Scientist: The target is an NlpC/P60 domain-containing protein from Pseudomonas.

Target sequence: MHRLLQSARQLVGTPYRWGGTSAKTGFDCSGLLVYLFRKEIGLELPRTTRSMIHQKHRQVPRHALKPGDAVFFSHNGGARVSHVGLYLGDDRFIHAPRSGKTVRIDSLSNSYWDRNFTTARRFRH

Starting nanobody, numbered sequentially rather than by an antibody scheme: EVQLVESGGGLVQPGGSLRLSCAASGFTFSYYYMSWVRQAPGKGLEWIGRIGYFGGAGYNPSLESLVTISRDNSKNTLYLQMNSLRAEDTATYYCARVNPFIIDYNPLLGIDVWGQGTTVTVSS

A model of the two together, with the target as the first chain:
Amino acid sequence: MHRLLQSARQLVGTPYRWGGTSAKTGFDCSGLLVYLFRKEIGLELPRTTRSMIHQKHRQVPRHALKPGDAVFFSHNGGARVSHVGLYLGDDRFIHAPRSGKTVRIDSLSNSYWDRNFTTARRFRH
Amino acid sequence: EVQLVESGGGLVQPGGSLRLSCAASGFTFSYYYMSWVRQAPGKGLEWIGRIGYFGGAGYNPSLESLVTISRDNSKNTLYLQMNSLRAEDTATYYCARVNPFIIDYNPLLGIDVWGQGTTVTVSS
Repeated sequence: MHRLLQSARQLVGTPYRWGGTSAKTGFDCSGLLVYLFRKEIGLELPRTTRSMIHQKHRQVPRHALKPGDAVFFSHNGGARVSHVGLYLGDDRFIHAPRSGKTVRIDSLSNSYWDRNFTTARRFRH
Repeated sequence: EVQLVESGGGLVQPGGSLRLSCAASGFTFSYYYMSWVRQAPGKGLEWIGRIGYFGGAGYNPSLESLVTISRDNSKNTLYLQMNSLRAEDTATYYCARVNPFIIDYNPLLGIDVWGQGTTVTVSS
């Protein structure tokens, strides 16, 4: 777990790339998690945010989040989940936000992310 | 026991405003997203909006200009402010607790605790 979080923090500033799973060229939101879990845990996650959610047996309520959990969001207050990040602790998460941006850390206490938080998953014990 | 008790309903004239309250008990209120839902006579349930831990609220787009959801975690209370009320806003209004384990395809599907409702009638 420590290595996962340390590797994630080292990727801050990496460009967003639609369909990306490479530290060298960039990541999209789910690609960042696929890369990190493969590299540091040896776990192959589903490639898309939608597929990751279908692993419902490891659901985590927001008040019980631990570093390394995947946090999922809708956009524009909608009901459909479209975004994922990696929880770092202390209401912070790391993600690849969108085209034209870089991997960054944001807060679940921010009203946009608070509003759009939908669910979380724990893929590893 | 987990309870949600709404209050503040009643008769109001068109163009008027009303603030509904929902008192929560029997659970740690600050650990839950909360929602408001309404049902007009003879109609189905209509989701109004949802509010997160820190006051980030999302709304049904058709109602967004008319309503504001807020919460006071120190008082275990959820609020719904409604303005510029119309006859079509006549409904029973329900306070609802969001289940943290449900995928949010349909905002009504994620509700695990319902209040008894409070009736708002908009009539001249």

All structures and binding effects here are computed, and none has been tested experimentally.

What does Y33L/F101L do to the binder?

Colleague: It is predicted to weaken binding. In the starting design, our template, Y33 in CDR1 hydrogen-bonds to target R62 and D114, while F101 in CDR3 lies against target Q59 and P61. Leucine lacks both ring and hydroxyl, but the variant cannot be placed reliably, and neither replacement can be blamed alone.

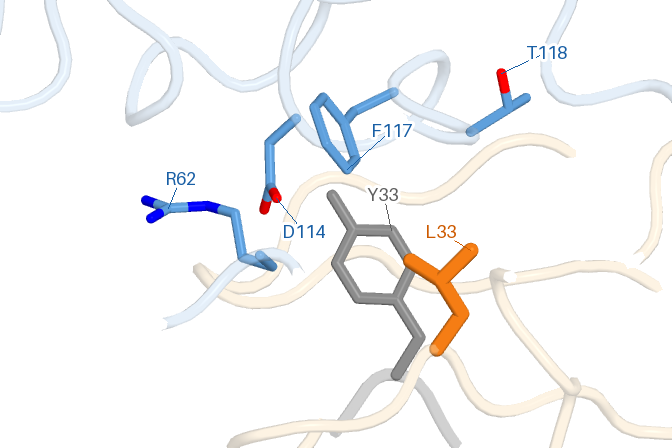
Y33L beside target R62, D114, F117 and T118, with the old side chain gray, the new one orange and target residues blue. Only one of the repeated predictions is pictured each time, with dashes for its possible hydrogen bonds; a bond that most other predictions lack is treated as absent in the text.

Scientist: What about Y53A, in CDR2?

Colleague: Predicted affinity is lower. The tyrosine rests against target R62 and hydrogen-bonds to the backbone of H63. With alanine no dependable pose emerges, perhaps because a methyl group is too small to cover that arginine.

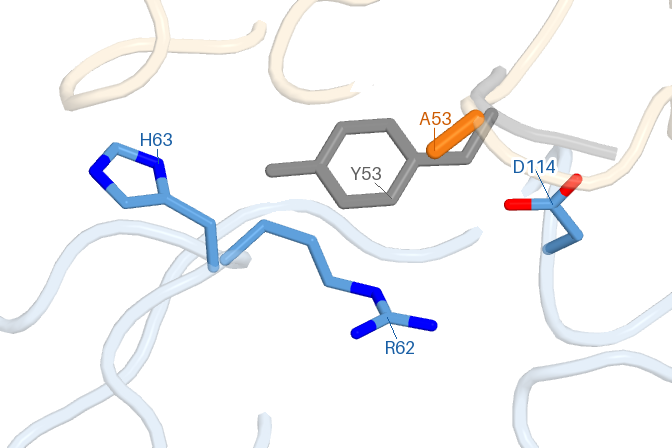
Y53A with target R62, H63 and D114.

Scientist: And G55K, in the same loop?

Colleague: That variant is predicted to bind worse. The glycine's backbone hydrogen-bonds to target D114. Lysine allows fewer backbone shapes and may distort this turn, though its own placement is uncertain.

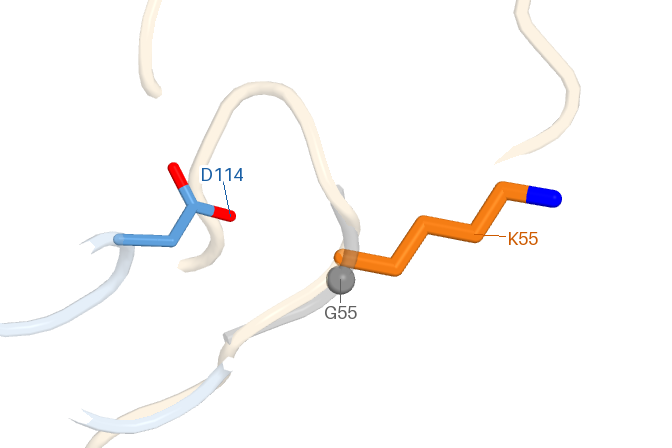
G55K with target D114.

Scientist: How does Y105D fare in CDR3?

Colleague: The modelled interface improves, and this becomes the template. The tyrosine leans on target R80, whereas aspartate only grazes A79 and R80. Elsewhere, binder R50 gains a hydrogen bond to the backbone of target R115. A negative charge plausibly suits the neighborhood of R80, even without a direct salt bridge.

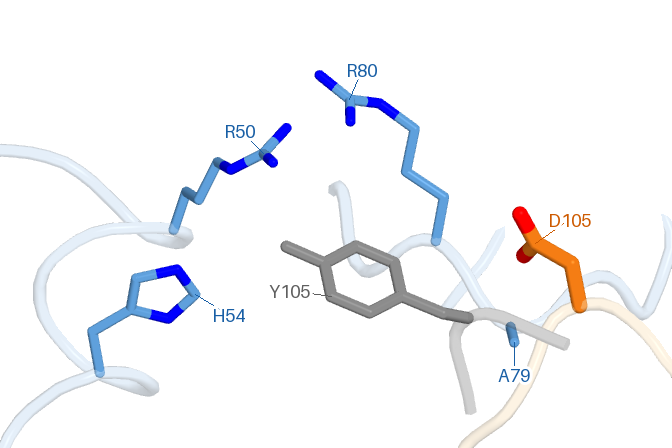
Y105D with the target's R50, H54, A79 and R80.

Scientist: With D105 in place, what does R50M/F101M do?

Colleague: It is far less likely to bind, by the model. Methionine cannot reproduce the bond from R50 in CDR2 to target R115, and it offers target Q59 and P61 a flexible chain instead of a flat ring. The pose is unresolved, and either loss could matter.

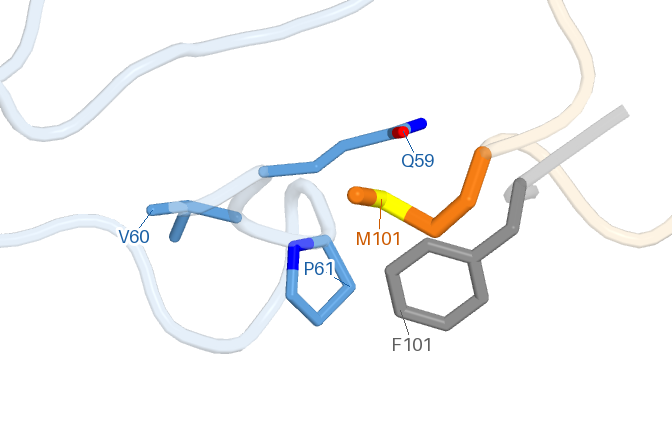
F101M overlaid on the template's pose, with target Q59, V60 and P61.

Scientist: What happens with F54G?

Colleague: Predicted affinity is much lower. This CDR2 phenylalanine contacts target R62, D91, L108, S109 and D114, and its backbone bonds to D114. The variant has no trustworthy placement. Having no side chain at all may both empty the site and make the loop too flexible.

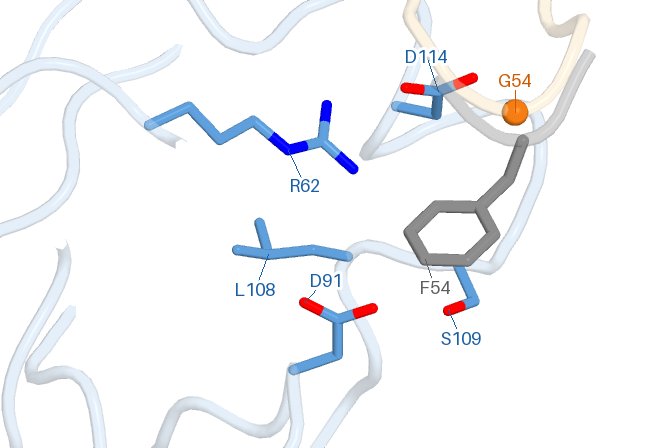
F54G with target R62, D91, L108, S109 and D114.

Scientist: And R50L by itself?

Colleague: It is predicted to weaken binding greatly. Leucine's side chain cannot donate a hydrogen bond to the backbone of target R115, and the model settles on no clear arrangement. This single replacement suggests that arginine's reach or charged tip matters.

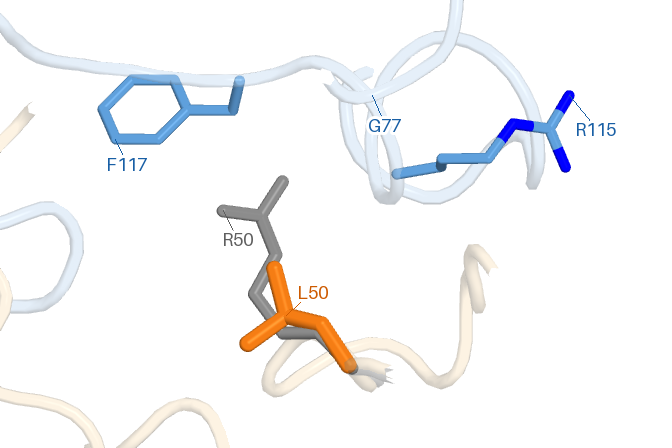
R50L overlaid on the template's pose, with target G77, R115 and F117.

Scientist: What about R50K/G55P?

Colleague: The pair is predicted to bind far worse. Lysine keeps the charge but may fall short of target R115, while proline lacks the backbone NH that glycine can offer target D114. Both explanations are inferences, since the new contacts are uncertain and the replacements come together.

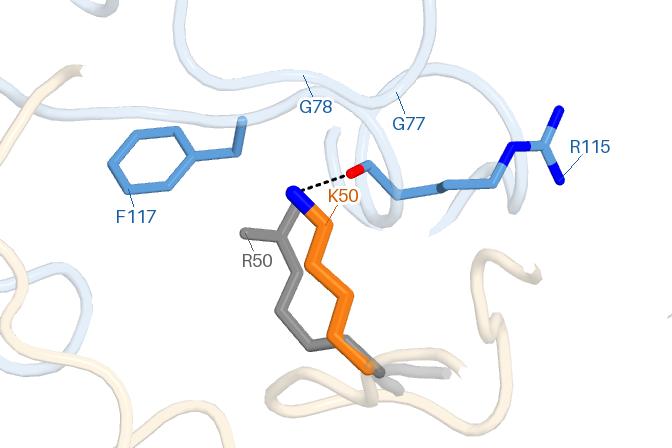
R50K with target G77, G78, R115 and F117.

Scientist: How does F54Q/P100L compare with the template?

Colleague: Its predicted affinity is lower. Glutamine replaces the ring lying near target R62 and L108. Leucine replaces a CDR3 proline whose backbone bonds to target Q59, possibly loosening that loop. Without a reliable structure or separate variants, the cause stays open.

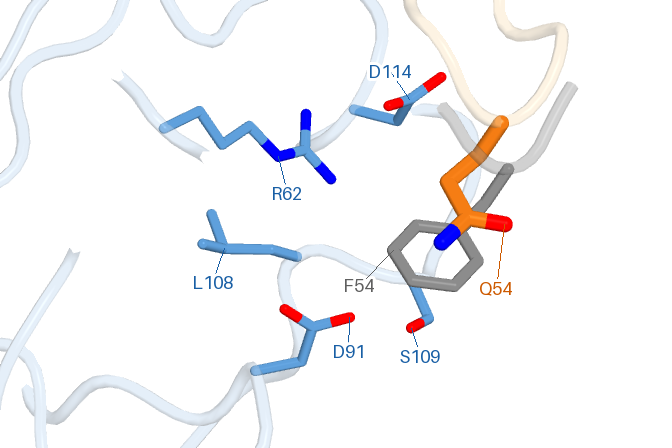
F54Q with target R62, D91, L108, S109 and D114.

Scientist: And G56A/F101Y?

Colleague: By the model, binding becomes much less likely. Binder G56 bonds to target D114 through its backbone, and binder F101 sits against target Q59 and P61. An added methyl could crowd the turn, or an added hydroxyl could fit poorly, but no convincing pose distinguishes these possibilities.

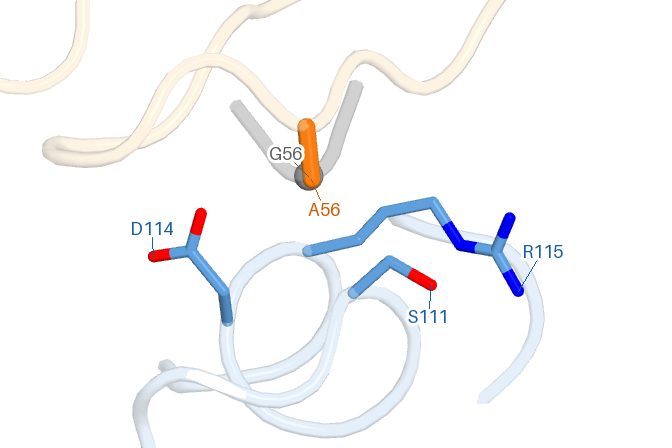
G56A with target S111, D114 and R115.

Scientist: What does Y31L do in CDR1?

Colleague: It is predicted to bind much worse. The tyrosine lies against target H63, and with leucine the binder's position becomes uncertain. A flat aromatic ring probably suits histidine better than a branched side chain does.

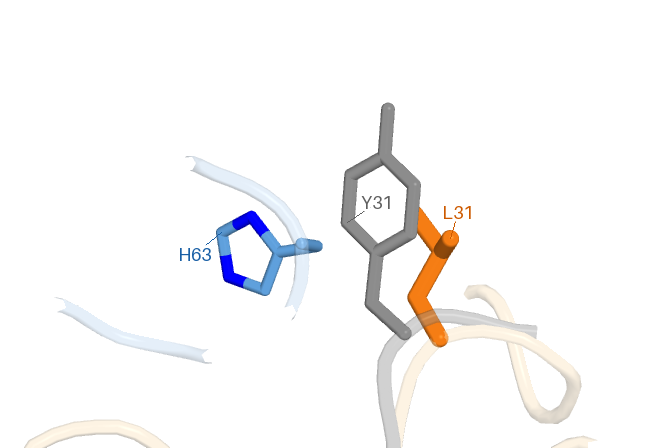
Y31L with target H63.

Scientist: And the polar pair Y31S/R50Q?

Colleague: Predicted affinity is far lower. Serine gives up the ring beside target H63, and glutamine is a shorter, uncharged partner for the backbone of target R115. Either could contribute, and the model cannot position this variant with confidence.

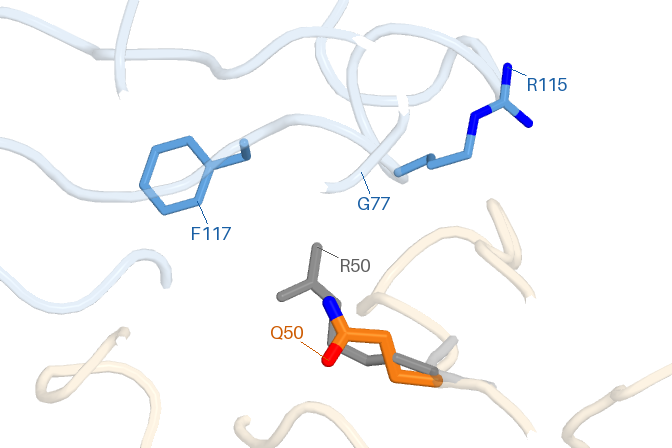
R50Q overlaid on the template's pose, with target G77, R115 and F117.

Scientist: What happens with Y53L?

Colleague: Predicted binding is essentially unchanged, so the template keeps tyrosine. Leucine preserves the contact with target R62 and the backbone bond to D114, but loses H63. Other contacts shift: binder Y33 now touches target R62 without a hydrogen bond, and binder R50 loses its bond to target R115, so that bond alone may not explain arginine's value. Compared with alanine, leucine suggests that bulk is what position 53 needs.

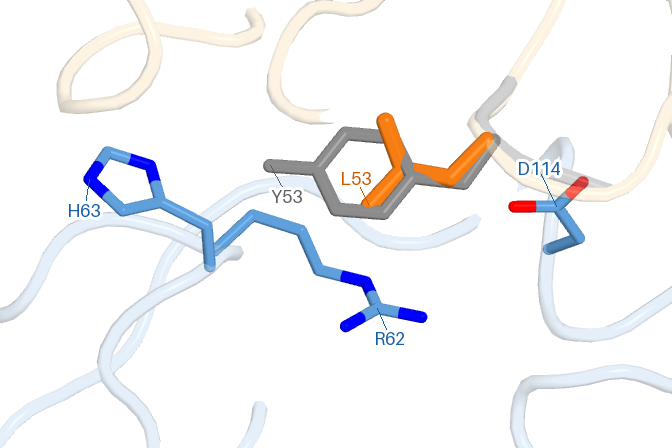
Y53L with target R62, H63 and D114.

Scientist: What about F54S/G58N, both in CDR2?

Colleague: Together they are predicted to strengthen binding, and both enter the template. Serine gives up target R62, D91 and L108 but retains S109 and D114, including the backbone bond. Where glycine only brushes target R115, asparagine rests against it and hydrogen-bonds to its backbone. The ring at 54 is therefore dispensable in this combination, though neither replacement earns the credit alone.

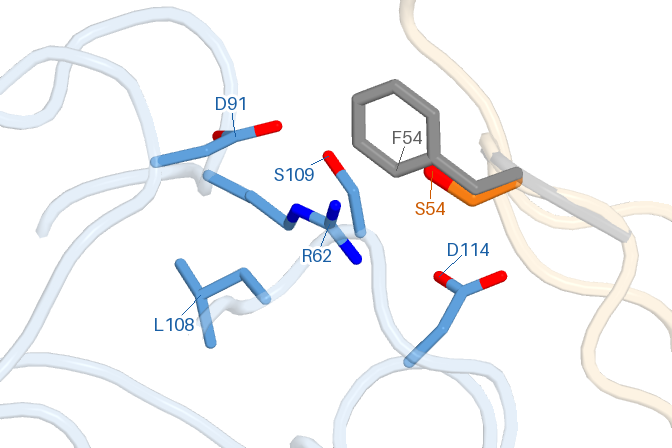
F54S with target R62, D91, L108, S109 and D114.

Scientist: And G110K, in CDR3?

Colleague: Predicted affinity is higher, and the template takes on K110. Glycine has no consistent contact, whereas lysine hydrogen-bonds to the backbone of target G77, as binder R50 loses a bond there. Binder N58, P100 and D105 also gain contacts with target N76, P61 and A79, respectively. Lysine's length probably lets it reach a backbone carbonyl in this glycine-rich target loop.

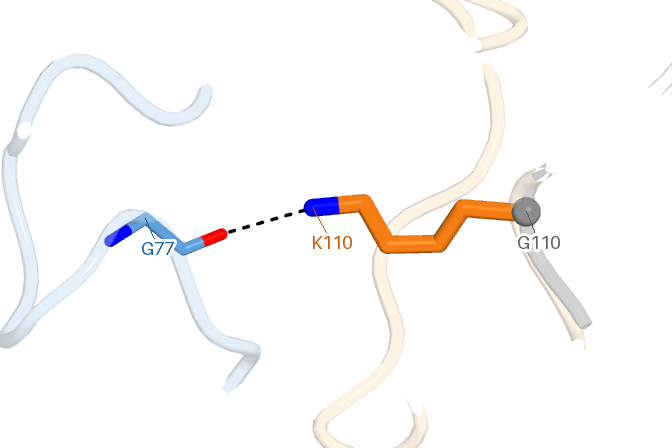
G110K with target G77.

Scientist: What does Y33F do?

Colleague: The modelled interface deteriorates. Without the hydroxyl, the hydrogen bonds to target R62 and D114 disappear, and the ring only skims D114, R115 and F117. Binder Y53 also trades target H63 for F117, and binder P100 loses target P61. The hydroxyl seems to hold this region in place.

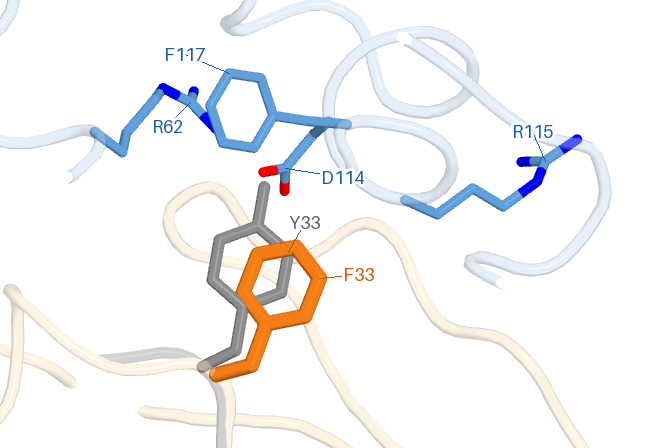
Y33F with target R62, D114, R115 and F117.

Scientist: How does G56S fare?

Colleague: It is predicted to bind far worse. Serine makes new hydrogen bonds to target R115 and the backbone of S111, and binder S54 gains one to target D114. However, glycine's backbone bond to D114 is lost, while binder Y53 leaves target H63 and binder S54 leaves target S109. A side chain here may displace the turn, which would also fit the variant containing G56A.

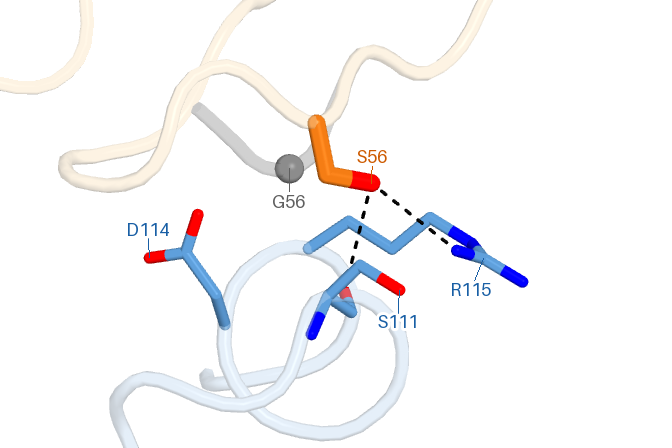
G56S with target S111, D114 and R115.

Scientist: Which design is best overall?

Colleague: The one carrying F54S/G58N/Y105D/G110K. It is predicted to bind far better than the start, with moderate confidence in its modelled interface.

Its sequence: EVQLVESGGGLVQPGGSLRLSCAASGFTFSYYYMSWVRQAPGKGLEWIGRIGYSGGANYNPSLESLVTISRDNSKNTLYLQMNSLRAEDTATYYCARVNPFIIDDNPLLKIDVWGQGTTVTVSS

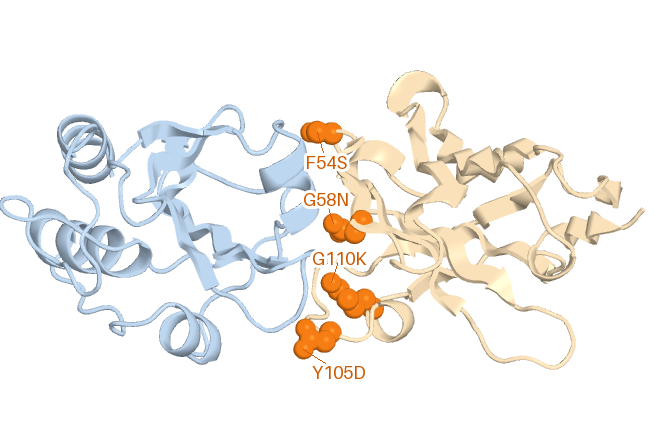
The whole final complex, with the target pale blue, the binder pale orange and side chains that differ from the start as orange spheres.

Scientist: What does this target want from a binder?

Colleague: The predictions favor an interface centered on target D114, held by the backbone of binder residues 53 to 56 and by Y33, whose hydroxyl also reaches target R62. Around it, they favor binder tyrosine at 31, arginine at 50, a bulky residue at 53, glycines at 55 and 56, and serine at 54 paired with asparagine at 58.

In CDR3, they favor aspartate at 105 and lysine at 110, facing the target loop from G77 to R80. Binder P100 and F101 stay against the target's Q59 and P61 patch, although their replacements appear only in pairs.

The modelled results argue against losing the ring at 31, the hydroxyl at 33 or the arginine at 50, cutting 53 to alanine or 54 to glycine, and adding side chains at 55 or 56, even one that brings new hydrogen bonds.